A nanobody against a polymerase beta nucleotidyltransferase domain

The target is a polymerase beta nucleotidyltransferase domain-containing protein from an unclassified member of the Spirochaetota, and the chain used here may be one domain of the full protein. The site considered is mainly helical, with adjoining loop and strand, and mixes charged side chains with aliphatic ones.

Target sequence: MRNKQFIKDIKHELEEEFGDLIYRVTLFGSRVARSAHNDSDYDVLIVLRKIIGWRAKDKIFDAIALLNIKYDCIIDAHIVAEPELLMLKGKQPYIQAALKTGVTA

The binder is a nanobody of 115 residues, with three variable loops, CDR1 to CDR3, carried on a framework. Its residues are numbered sequentially along the chain, not by an antibody scheme.

Starting sequence: QVQLQESGGGLVQPGGSLRLSCAASGSISSFDALGWYRQPPGKQREWVATISSSGRTKYADSVKGRFAISRDNAKNTVYLQMNDLKPEDTAVYYCNAASRRQVSWGQGTQVTVSS

All structures and binding effects described here are predicted by computation, and none is measured in a laboratory. Each trial mutates the best design so far, called the incumbent, and is judged against it. The first incumbent is the starting sequence, which has no reliable modelled position on the target.

The first trial is D32L, in CDR1. With it in place, the target is predicted to be engaged about as well as by the incumbent. Leucine replaces a negative charge with a hydrophobic branch, but the binder's placement is uncertain with either residue, so no contact can be assigned to them. The starting sequence stays.

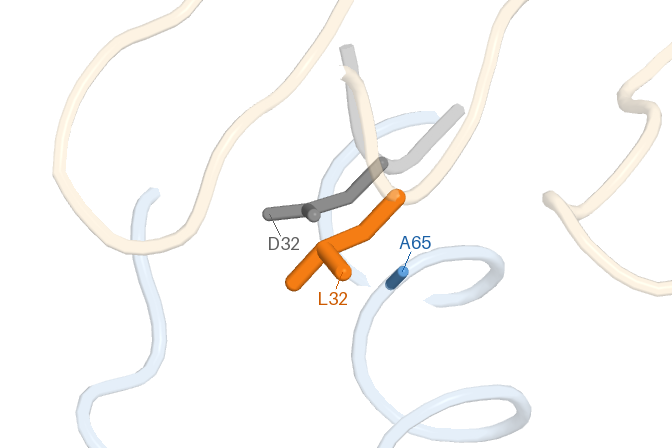
D32L is shown near target A65, with the old side chain in gray, the new one in orange and the target's residues in blue. The close-ups each come from a single predicted structure, whose polar contacts are dashed; the description keeps to bonds found in a majority of the models.

With G35R, also in CDR1, the binder likely ranks below the incumbent. A long, charged side chain now occupies a position that had none and may be hard to accommodate. That is only a guess, since neither version docks convincingly. The mutation is dropped.

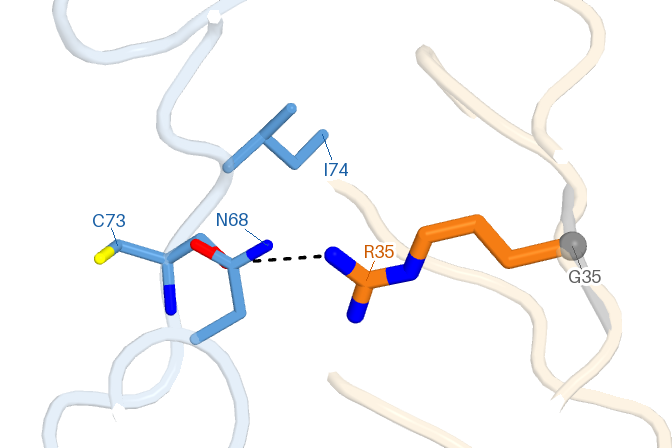
G35R is shown with target N68, C73 and I74, the old binder laid onto the new pose.

What S52M in CDR2 produces is weaker predicted binding. Methionine gives up a small hydroxyl group for a longer, nonpolar chain. The binder still finds no settled position, so contacts cannot account for the decline, and serine is retained.

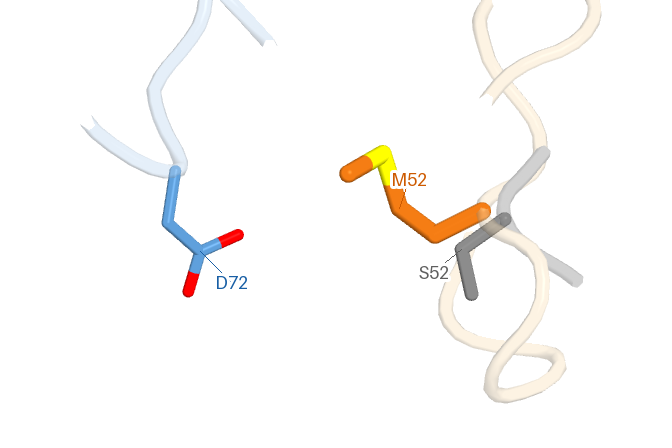
S52M is shown with target D72, the old binder laid onto the new pose.

In the R56N variant, another CDR2 change, the modelled association with the target is about as strong as in the incumbent. Asparagine is shorter than arginine and uncharged. With no dependable interface before or after, the tie says little about what this position needs, and the incumbent stands.

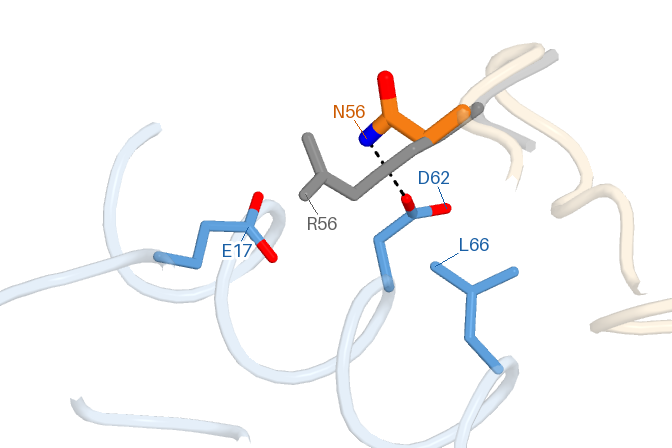
R56N is shown with target E17, D62 and L66.

The sequence containing R56Y is predicted to bind the target more loosely. Tyrosine, like asparagine, removes the positive charge, so charge alone seems an unlikely cause. Its rigid ring may matter, but the docking remains too uncertain to tell. Arginine stays.

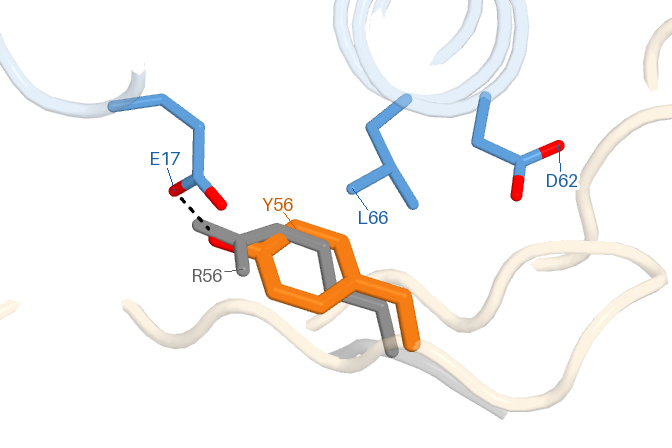
R56Y is shown with target E17, D62 and L66.

What A98L in CDR3 does to predicted binding is strengthen it greatly. The alanine version had no credible placement, whereas the leucine version settles with binder L98 against target A65, N68 and I69. Target A65 and I69 lie a helical turn apart and present a nonpolar patch, which leucine can plausibly cover where a lone methyl group falls short. A98L is carried forward in a new incumbent.

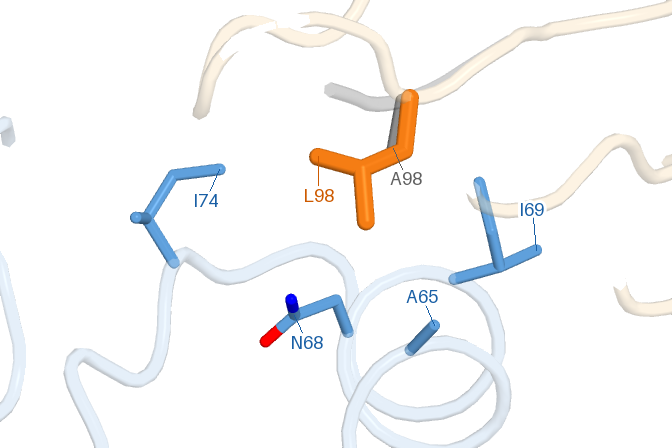
A98L is shown with target A65, N68, I69 and I74.

The next trial combines L34M in CDR1 with T50V in CDR2. With L34M/T50V in place, the target is predicted to be engaged better than by the incumbent. Binder L34 had no consistent contact, and M34 only grazes target I69. Binder V50 rests on target L66 and I69, as T50 did. Valine has nearly the shape of threonine, with a methyl in place of the hydroxyl, which should suit these aliphatic neighbors. Neither mutation is tested alone, so the gain belongs to the pair, and both are kept.

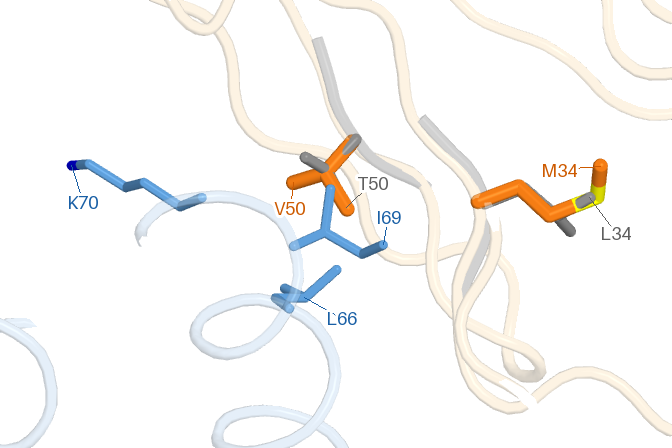
L34M/T50V is shown with target L66, I69 and K70.

With S53G in CDR2, the binder likely ranks alongside the incumbent. Serine and glycine both make only marginal contact with target D62, although the backbone of neighboring binder S54 gains a hydrogen bond to that aspartate. The added bond brings no clear benefit, perhaps because a more flexible loop offsets it. S53 is retained.

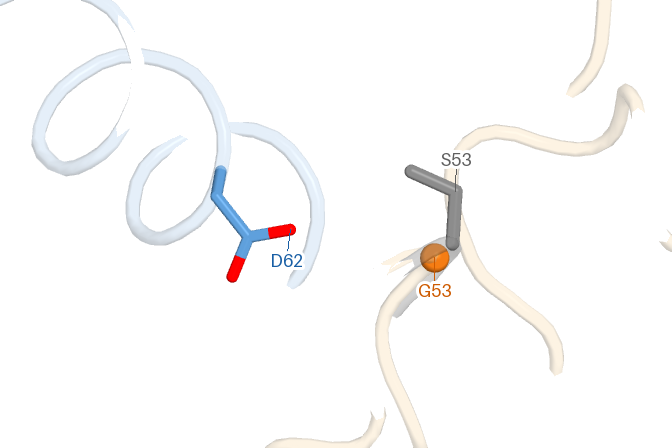
S53G is shown with target D62.

What A97L in CDR3 produces is essentially unaltered predicted binding. Alanine just brushes target I69, and leucine does no more. Extra hydrophobic bulk seems to help only where it is presented to the target, and being next in sequence to binder L98 does not ensure that. The incumbent is unchanged.

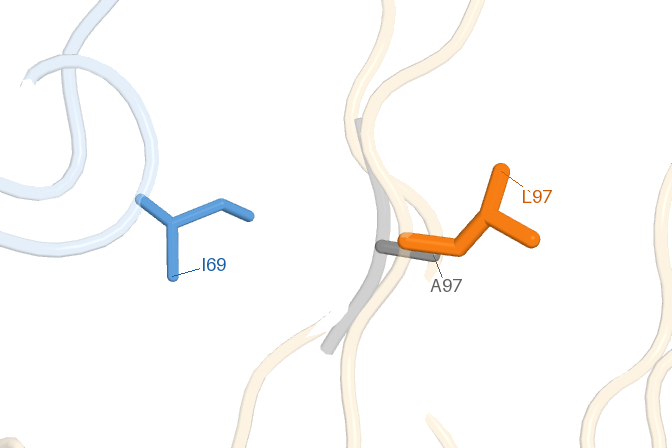
A97L is shown with target I69.

In the S52Y/L98A variant, which alters CDR2 and CDR3, the modelled association is far weaker than in the incumbent. Binder S52 hydrogen-bonds to target D62 and lies against L66, while Y52 merely leans on D62. Shortening binder L98 to alanine keeps the contact with target I69 but gives up A65 and N68.

The changes spread further. Binder Y37 loses a hydrogen bond to the backbone of target D72, binder V50 leaves I69, and binder S54 loses its bond to D62. A new contact between binder R100 and target F61 does not compensate. Reversing the earlier leucine gain probably contributes, but the two mutations cannot be separated here, and both are discarded.

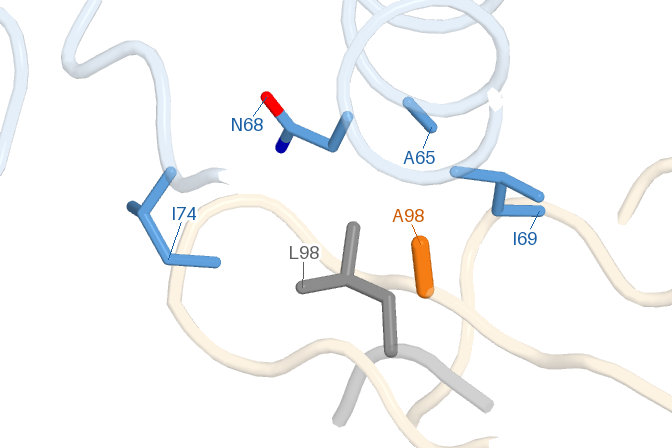
L98A is shown with target A65, N68, I69 and I74.

The sequence containing L98F is predicted to bind more loosely than the incumbent. Phenylalanine keeps the contacts with target N68 and I69 and reaches I74, but no longer covers A65. Both side chains are hydrophobic, so the difference probably lies in shape, with a flat ring fitting this helical surface less well than a branched chain. L98 stays.

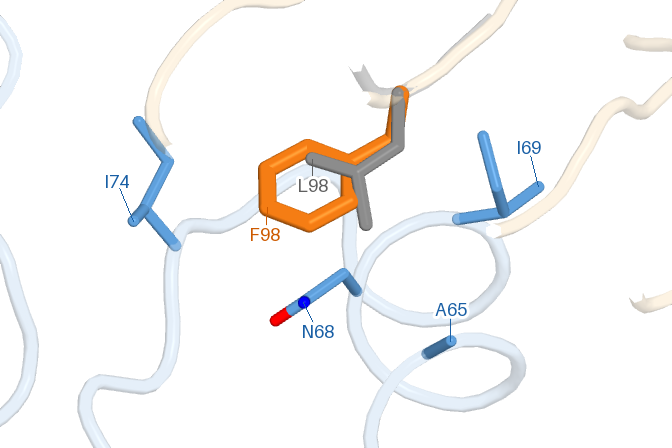
L98F is shown with target A65, N68, I69 and I74.

What N96F in CDR3 does to predicted binding is weaken it severely. Binder N96 sits against target I69, and with phenylalanine there the whole binder loses its defined placement. A nonpolar neighbor might seem to invite an aromatic ring, but the result suggests there is too little room for one. The mutation is rejected.

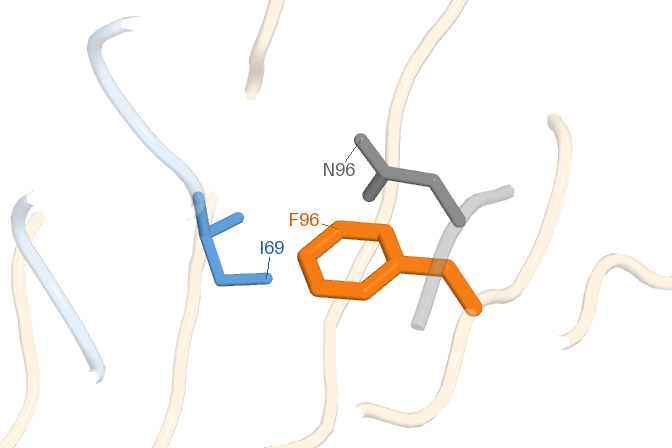
N96F is shown with target I69.

With S54G in place in CDR2, the target is predicted to be engaged better than by the incumbent. Binder S54 hydrogen-bonds to target D62, and glycine maintains a bond to it through the backbone. Meanwhile binder R56 moves off target L66 and onto K59, D62 and A63. Glycine allows backbone angles that other residues disfavor, and may let the loop seat its arginine closer to the acidic part of the site. S54G joins the incumbent.

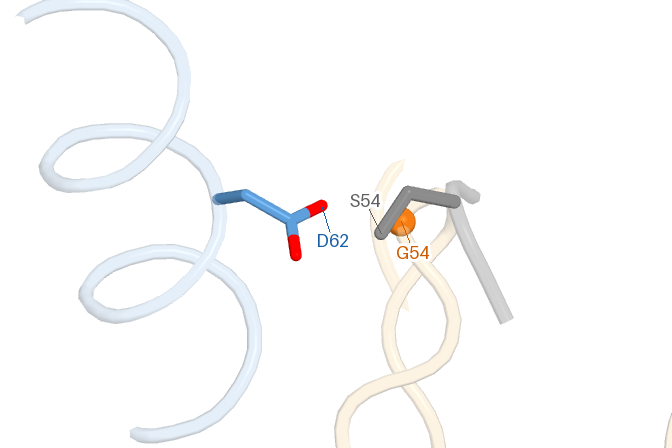
S54G is shown with target D62.

With A33S in CDR1, the binder likely ranks far below the incumbent. Binder A33 meets target A65, and serine preserves that contact while adding a hydrogen bond to the A65 backbone. The contacts alone do not explain so large a loss. One possibility is that burying a hydroxyl in a close nonpolar junction costs more than the new bond returns. Alanine is kept.

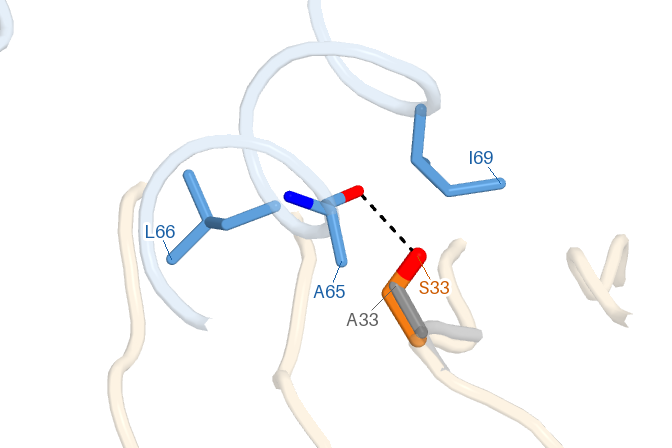
A33S is shown with target A65, L66 and I69.

L98F is now tried on the incumbent that carries G54, and what it produces is again weaker predicted binding. This time the ring retains leucine's contacts with target A65, N68 and I69 as well as reaching I74. Loss of A65 therefore cannot be the general explanation, and a poorer fit of the ring is the inference that suits both trials. Touching more residues need not mean packing better, and L98 remains.

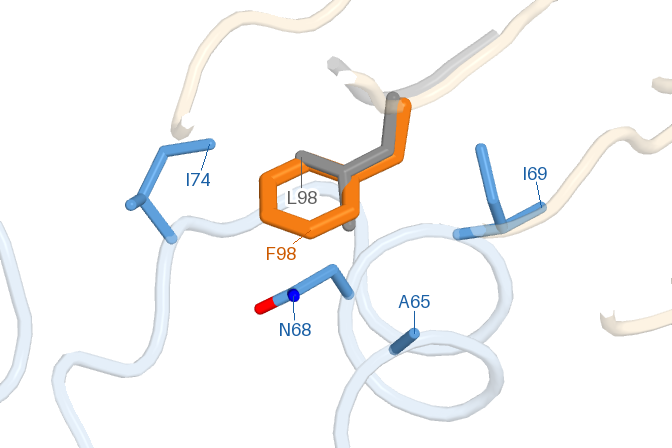
L98F is shown with target A65, N68, I69 and I74.

In the R56Y/K58N variant, with both mutations in CDR2, the modelled association is far weaker than in the incumbent. Binder R56 forms salt bridges with target E17 and D62, hydrogen-bonds to the backbone of K59 and lies against A63. Tyrosine keeps only some packing on D62. Binder K58 pairs with target E13 and E16 and rests on L66, though it also comes near the like charge of K70. Asparagine does little more than graze K70.

Any relief of that repulsion appears to be outweighed by the loss of positive charge facing an acidic surface. The share of each mutation is unknown, and neither is adopted.

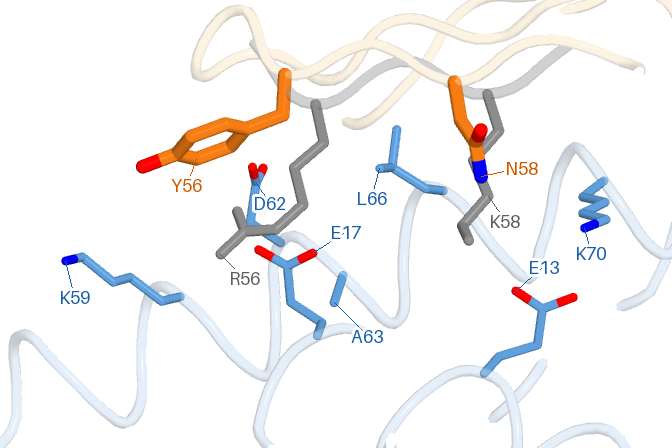
R56Y/K58N is shown with target E13, E17, K59, D62, A63, L66 and K70.

The sequence containing V50N/S53R, both in CDR2, is predicted to bind more loosely. Binder N50 stays against target L66 and I69 and adds a hydrogen bond to the L66 backbone, but it brings a polar amide onto an aliphatic patch. Binder S53 hydrogen-bonds to target D62 in this incumbent, whereas R53 scarcely reaches it despite the opposite charge. Binder R56 regains contact with target L66, while binder K58 loses L66 and its salt bridges to E13 and E16. Either mutation could be disturbing the loop, and the pair is set aside.

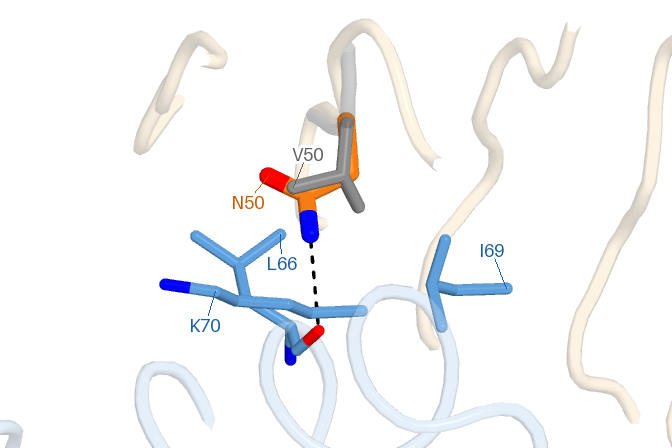
V50N is shown with target L66, I69 and K70.

The best design overall is thus the incumbent carrying L34M/T50V/S54G/A98L. It is predicted to bind far better than the starting sequence, and its modelled interface is well defined.

Final sequence: QVQLQESGGGLVQPGGSLRLSCAASGSISSFDAMGWYRQPPGKQREWVAVISSGGRTKYADSVKGRFAISRDNAKNTVYLQMNDLKPEDTAVYYCNALSRRQVSWGQGTQVTVSS

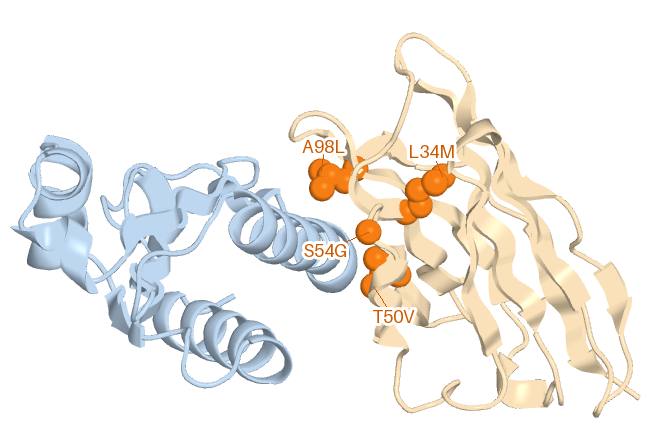
The final complex is shown with the target in pale blue, the binder in pale orange and the side chains that differ from the start as orange spheres.

The predictions favor a binder that covers target A65, L66 and I69 with closely fitting, mostly nonpolar side chains. Leucine at binder position 98 is the clearest preference, with alanine apparently too small and phenylalanine a poorer fit. Alanine at 33 and asparagine at 96 are preferred to the alternatives tried, and valine at 50 is favored together with methionine at 34. At the rim, framework Y37 hydrogen-bonds to the backbone of target I69 and K70, framework W47 lies against K70, and binder R101 forms a salt bridge with target D76, although none of these binder positions is tested by mutation.

On the acidic side, the models favor small residues at binder positions 52 to 54, with serine, serine and glycine all hydrogen-bonding to target D62. They also favor long, positive side chains at 56 and 58, reaching target E17 and D62, and E13 and E16, respectively. They argue against aromatic bulk at 96 or 98, a hydroxyl at 33, and combinations that crowd the small CDR2 residues or remove the loop's positive charges. An added hydrogen bond or a wider reach is not in itself enough to improve predicted binding to this target.